Side-chain changes in a nanobody designed against a phage DUF2958 protein

The target was a DUF2958 domain-containing protein from an uncultured Caudovirales phage, and the sequence used may represent a single domain of it. The site lay mainly on two loops and their neighboring strands, where aromatic and aliphatic side chains mingled with small polar ones. All structures and rankings described here were computed, and none was tested in the laboratory.

Target sequence: METQKAKRKHQLLTQEIKAKLQPLYNSEKHPEMEAIAQVKFFSPYSQWTWYAIEFDGVDTFWGLVDGFEMEYGYFSYSELEAVSVFGGVPAVERDCYWSPRPVKEIEAEILSRAVRV

Starting nanobody: QVQLVESGGGSVQAGGSLRLSCAASGRDFSTLVMAWFRQAPGKERENVAVIFPRGGSTYYAESVKGRFTISRDNAKNTVYLQMNSLKPEDTAVYYCAAEDLGGNVYESNEENIYWGQGTQVTVSS

The two are predicted to dock like this:
């Protein structure tokens, strides 16, 4: 590339993280198993946070999204990779200091903060 | 509408330091993504550094890492660029920029970017 483009400090998705993510629909097929969020992505210019639980191996995550509201849903790896500011500076980051956790614990923490505010 | 006014440019010998300032007005500064760009004659404008409003996140072009520091003071609505160990290659017009995303994480486009008038930095050997 001859044009200036910002390089991401840390890949959003590593092979190690891919190996830990469950396939899509695993939580629906196995409701007795505890769902674990394996990776946290965040926006350094908003309060948006994505907690990925499942991945199709290509592009589609399923997990907990804490945006305008907290919702479970699908979100795209390629869309997160494309979020940028100033025409090319990556603006979604992987939280490298965060460890996998049961999604119910994350949910409870988010709800506790919303009630107190 | 965001208005940006740069200051602090000038001439300096190689190895010297300068501090650029950019005062912002017209919008809540605490929600803006702030950046410095530069453009040397005959070259494309390039990003130098970015500072995000939350989390202390910053970005630096490879050519300035370790020498330049971007910072912000929300009480003064001002972003700074501390430039140390300056080289003749740093000679350019430096522009302050702001991007207002309006809370929309997935939207970024050039229409939401505001630019200052620029300030000249000249580094002589």
């Amino acid at each position: 590339m001859e044009t200036q483009k910002a390089k991401r400090k840390h890949q959003l998705l590593t092979q190690e993280i891919k190996a830990k993510l469950q396939p899509l629909y695993n939580s629906e097929k196995h409701p007795e198993m505890e769902a674990i969020a394996q990776v946290k992505f965040f926006s350094p210019y908003s309060q948006w946070t994505w907690y990925a639980i499942e991945f199709d191996g290509v592009d589609t995550f399923w997990g907990l999204v804490d945006g305008f509201e907290m919702e479970y849903g699908y979100f795209s790896y390629s869309e997160l990779e494309a979020v940028s500011v100033f025409g090319g500076v990556p603006a979604v980051e992987r939280d490298c200091y965060w460890s996998p956790r049961p999604v119910k614990e994350i949910e409870a923490e988010i709800l506790s903060r919303a009630v107190r505010v | 509408q965001v208005q940006l006014v740069e200051s602090g440019g000038g001439s300096v010998q190689a190895g010297g330091s300068l501090r650029l300032s950019c005062a912002a007005s017209g919008r809540d500064f605490s929600t803006l993504v702030m950046a410095w760009f530069r453009q040397a004659p005959g070259k494309e404008r390039e990003n130098v550094a970015v500072i995000f409003p939350r989390g202390g996140s910053t970005y630096y072009a490879e050519s300035v890492k370790g020498r330049f520091t971007i910072s912000r003071d929300n009480a003064k609505n001002t972003v700074y660029l501390q430039m140390n160990s300056l080289k003749p290659e740093d000679t350019a017009v430096y522009y302050c920029a702001a991007e207002d995303l309006g809370g929309n994480v997935y939207e970024s486009n050039e229409e939401n970017i505001y630019w200052g008038q620029g300030t000249q930095v000249t580094v002589s050997s």

Residues are numbered sequentially along each chain, not by an antibody convention. One target loop carried P44 through W48, and the other V83 through F86. Every change was made in the nanobody, and each mutant was built from and compared with the reference, the best design up to that point.

The first mutant was A35F, in CDR1, where the alanine lay against the target's F86. It ranked lower than the starting design. No reliable binding pose emerged, probably because a second phenyl ring could not fit in the space that F86 occupied.

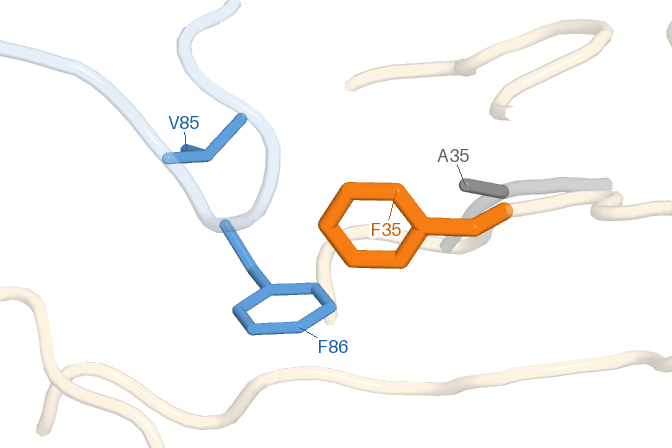
A35F beside target V85 and F86, with the old side chain gray, the new one orange and target residues blue. Here and below, any dashes link polar atoms that lie close in one sampled model; only those that persist from model to model count as bonds in the text.

V50I lengthened a CDR2 side chain that touched target F86 and V89. The mutant ranked lower. Isoleucine kept both partners, but the nanobody's F52 lost target A91 and its Y59 lost target V89, as though the extra carbon had nudged the neighboring surfaces apart.

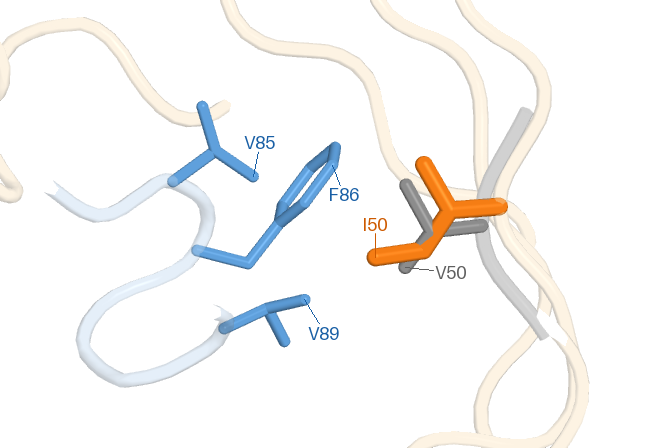
V50I with target V85, F86 and V89.

F52L replaced a CDR2 ring that rested on target P44, Y45, V85 and A91. The ranking was essentially unchanged, and the change was not kept. The pose shifted, leaving leucine against target Y45 and S46. The nanobody's V33 lost target Y45 and V85, while its F37 and Y59 reached target V89 and F42, so gains and losses may have balanced.

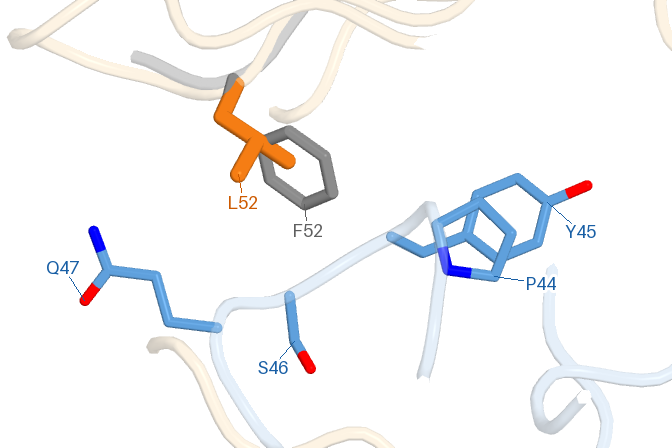
F52L with target P44, Y45, S46 and Q47, the old binder superimposed on the new pose.

In CDR3, E99Y altered a glutamate that lay along target V85 and F86 and hydrogen-bonded to the F86 backbone. This mutant ranked lower and could not be placed with confidence. A rigid ring presumably could not reproduce the carboxylate's bond in the same space.

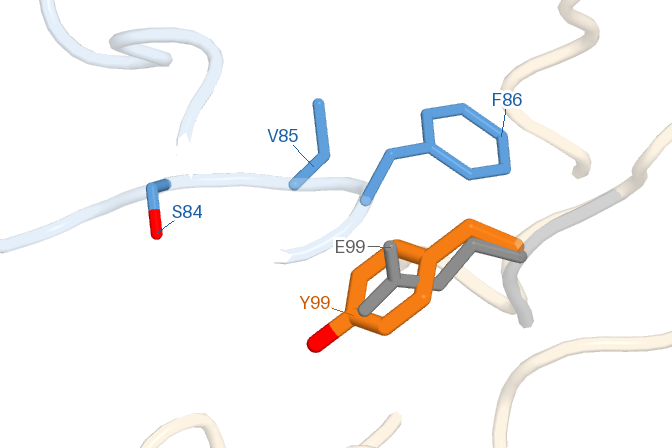
E99Y with target S84, V85 and F86, the mutant superimposed on the earlier pose.

S108L involved another CDR3 residue, a serine hydrogen-bonded to the backbone of target S84. A lower ranking followed, again without a dependable pose. Leucine has no hydroxyl and is bulkier, and either difference could have been responsible.

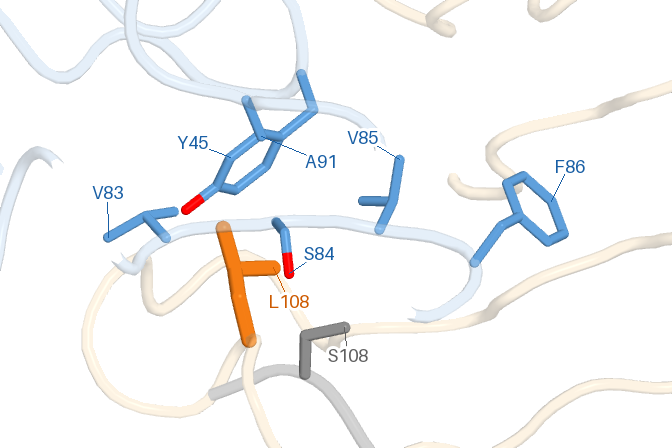
S108L among target Y45, V83 through F86, and A91.

Y106P removed a CDR3 tyrosine that hydrogen-bonded to target W50 and touched W50, E79, L80 and V83. It ranked level with the reference and was set aside. Proline only grazed target Y45, and the contacts did not explain why so large a loss cost so little.

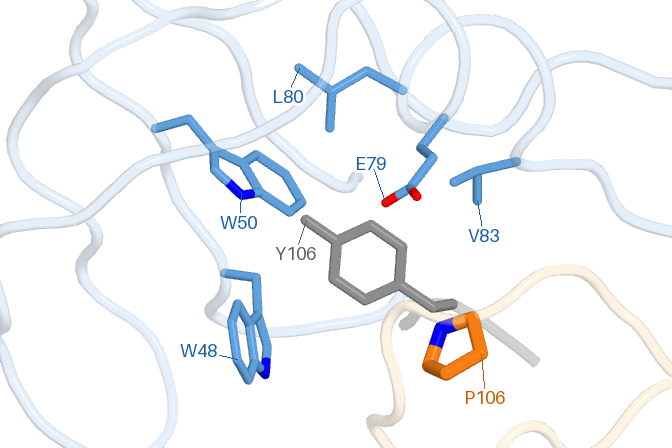
Y106P with target W48, W50, E79, L80 and V83.

A97W changed an alanine at the base of CDR3 that touched target F86. The mutant ranked far lower. No convincing pose was found, suggesting that this alanine, like A35, left room for the target's ring that a large side chain would take away.

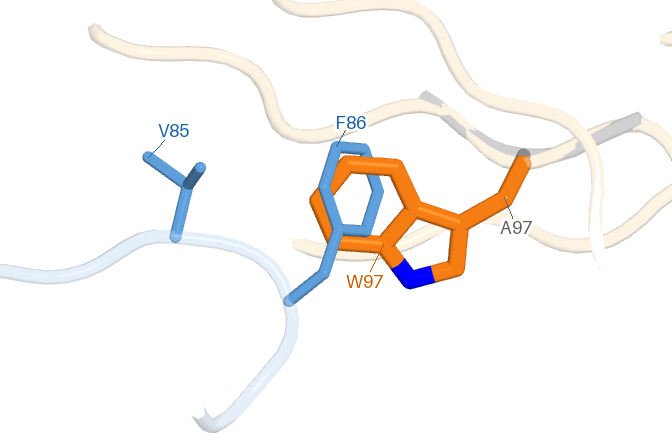
A97W with target V85 and F86, the mutant superimposed on the earlier pose.

V33I extended a CDR1 valine in contact with target Y45, V85 and F86. It ranked higher and became the reference. Isoleucine had the same partners, and the only loss was between the nanobody's Y106 and target L80. The added carbon may have filled the space between the two target loops more snugly.

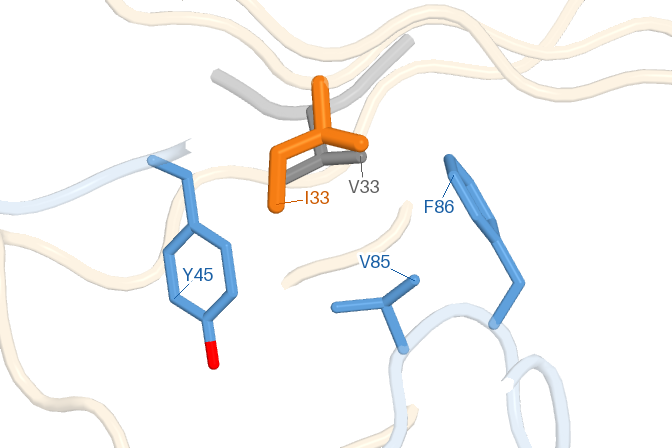
V33I with target Y45, V85 and F86.

G103E placed a side chain on a CDR3 glycine that had only brushed target S46 and W48. This mutant ranked higher, so the change joined V33I in the reference. Glutamate lay against target S46 and Q47 and hydrogen-bonded to the Q47 backbone, while its own backbone bonded to W48. The nanobody's N104 took over from V105 a backbone bond to target Y45, and its V105 and Y106 gained target V83 and W48, respectively. The glutamate seemed to fasten CDR3 along the polar edge of the target loop.

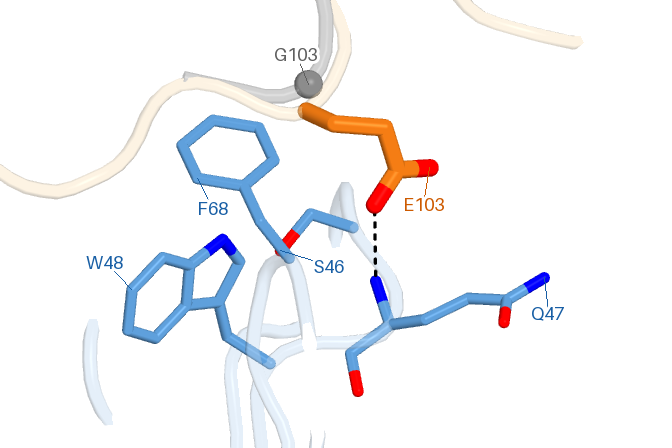
G103E with target S46, Q47, W48 and F68.

Two residues along, V105P replaced a valine that sat on target W48, W50 and V83. The result ranked lower. Proline kept the tryptophans but lost V83, and despite new CDR3 contacts with target F68 and V85, the bonds from nanobody E103 to target Q47 and from nanobody N104 to target Y45 disappeared. Proline's constrained backbone probably reshaped the loop.

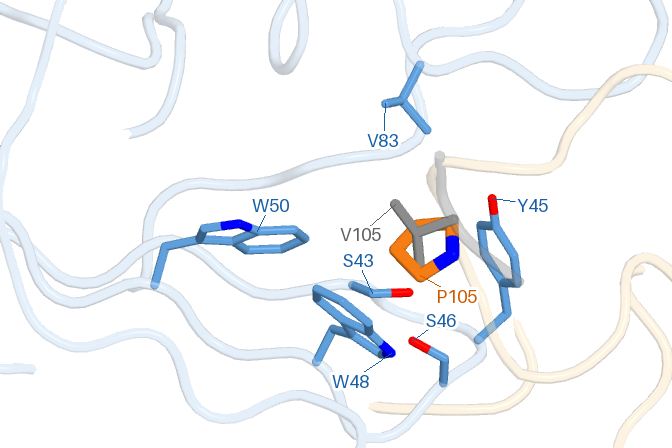
V105P with target S43, Y45, S46, W48, W50 and V83.

V105F offered the same three target residues a ring in place of the valine. It ranked far lower. Phenylalanine touched all three, as well as target Y45, to which its backbone also bonded. However, nanobody E103 lost target S46 and its bond to W48, and nanobody R54 lost target Q47. Both substitutes thus appeared to disturb a neighboring arrangement that valine allowed.

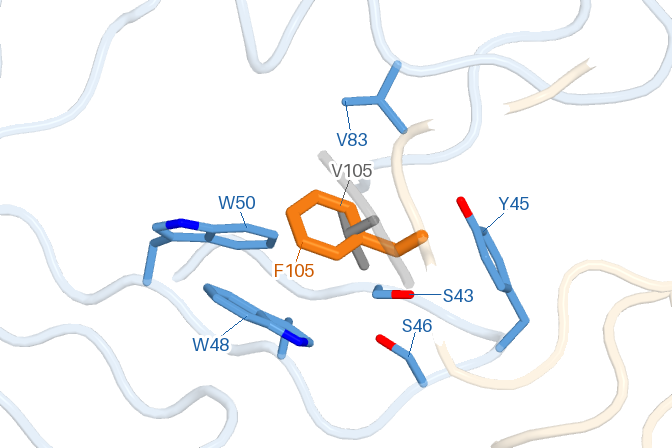
V105F with target S43, Y45, S46, W48, W50 and V83.

Y59S shortened a CDR2 residue that reached target A6 and V89. The mutant ranked below the reference. Serine scarcely met either residue, so the tyrosine ring had likely supplied useful nonpolar contact.

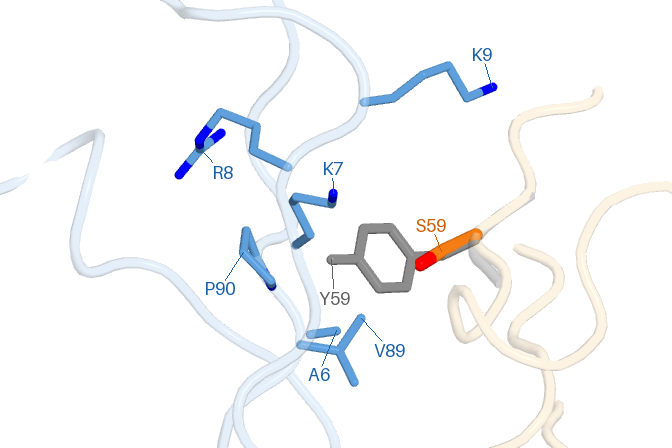
Y59S with target A6 through K9, V89 and P90.

R54Y exchanged a CDR2 arginine that ran along target P44 through Q47, with one hydrogen bond between its backbone and that of P44 and another to the S46 backbone. It ranked far lower. Tyrosine kept the P44 bond and much of the packing, but lost Q47 and the S46 bond, and nanobody S57 no longer bonded to target E93. A ring apparently could not follow the loop as the flexible arginine had.

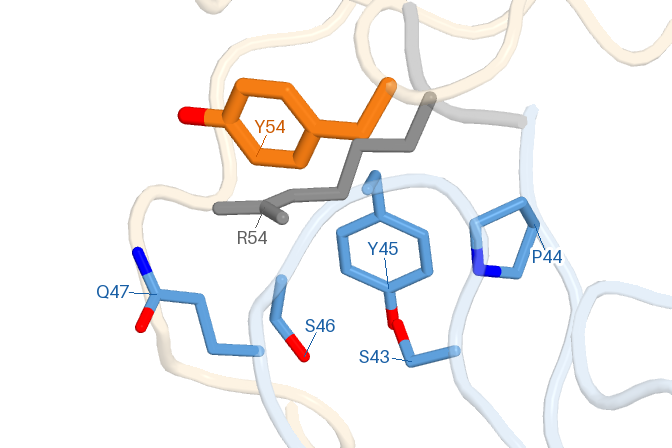
R54Y beside target S43 through Q47.

S57R changed a CDR2 serine that hydrogen-bonded to target E93. The ranking was lower. Arginine formed a salt bridge with E93 and touched target P44, so the contacts gave no clear reason. An exposed salt bridge may simply not have repaid the cost of immobilizing a long side chain.

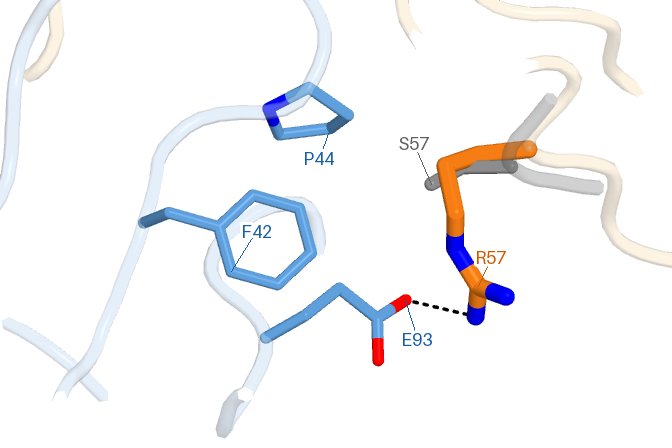
S57R with target F42, P44 and E93.

I33M returned to the CDR1 position touching target Y45, V85 and F86. This mutant ranked far lower. Methionine kept those partners, but nanobody R54 lost both its packing and its backbone bond with target P44, and nanobody S57 lost its bond to target E93. Taken with V33I, this suggested that a compact, branched side chain fitted, whereas a longer one displaced CDR2.

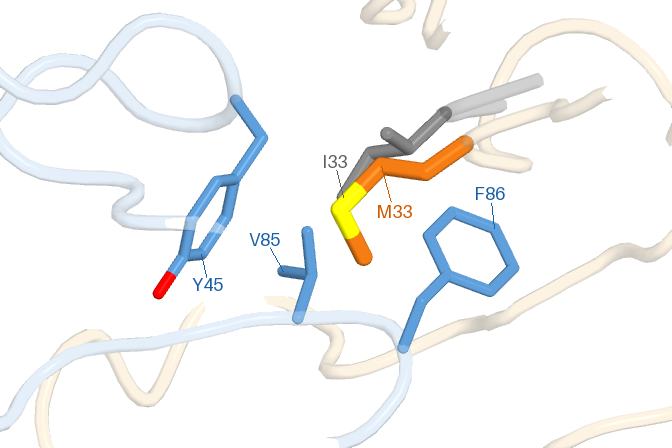
I33M with target Y45, V85 and F86.

R54S put a small polar residue in place of the arginine lying along target P44 through Q47. It too ranked far lower. Serine hardly reached P44, and the bonds from nanobody E103 to target Q47 and from nanobody N104 to target Y45 were lost. Since tyrosine had also fared badly, arginine's combination of reach and hydrogen bonding seemed to matter more than bulk alone.

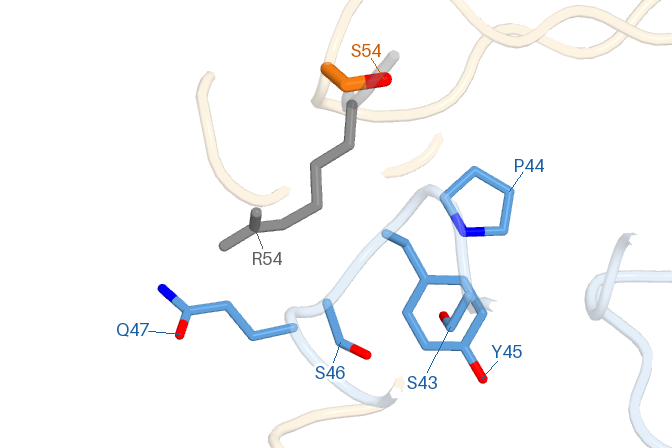
R54S beside target S43 through Q47.

T58D altered a CDR2 threonine that made only glancing contact with target K9. The mutant ranked higher and was kept. Aspartate had no persistent target partner, but the adjacent S57 gained a backbone hydrogen bond to target E93. The benefit may therefore have been indirect, through the local shape of CDR2.

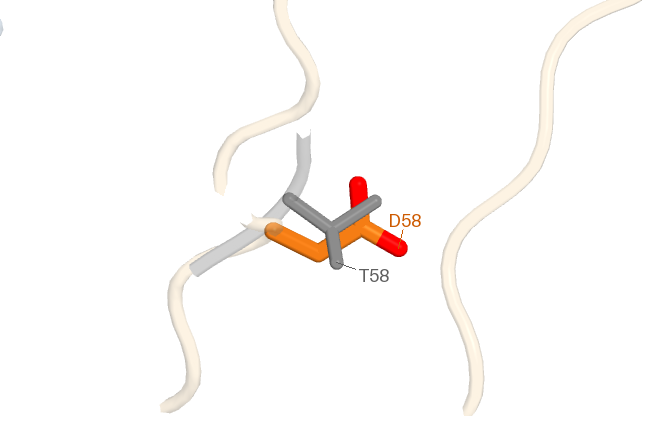
T58D, with no target residue near enough to be drawn.

The best design was V33I + G103E + T58D. It ranked far higher than the starting nanobody, and its interface was predicted with confidence.

Final nanobody: QVQLVESGGGSVQAGGSLRLSCAASGRDFSTLIMAWFRQAPGKERENVAVIFPRGGSDYYAESVKGRFTISRDNAKNTVYLQMNSLKPEDTAVYYCAAEDLGENVYESNEENIYWGQGTQVTVSS

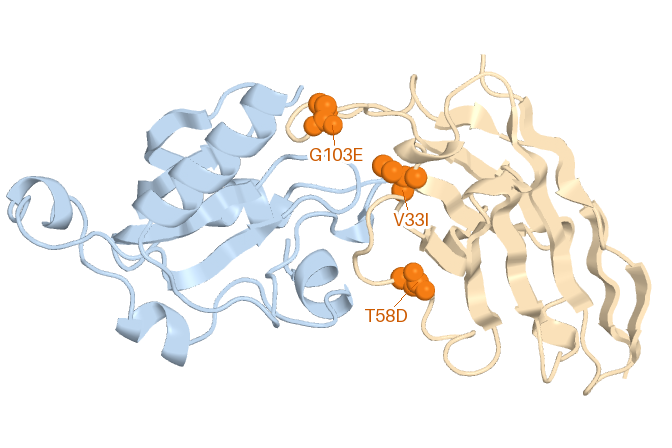
The final complex, with the target pale blue, the nanobody pale orange and the changed side chains as orange spheres.

Overall, the predictions favored a close-fitting pocket around target F86, lined by the nanobody's I33, A35, F37, V50, A97, E99 and I113. Positions 35 and 97 did best left small, 50 as valine, and 33 as isoleucine. Along the target's P44 to W48 loop, the favored nanobody residues were arginine at 54 and glutamate at 103, both bonding to the target backbone, with valine at 105 against the tryptophans. The predictions also favored keeping the nanobody's E99 and S108 as polar partners for the other loop, its Y59 against target V89, and its S57, beside aspartate at 58, facing target E93. Nanobody positions 52 and 106 tolerated the one substitute tried at each. The changes to avoid were those that crowded target F86, stripped away the ring at 59, or traded hydrogen bonds to the target backbone for extra bulk.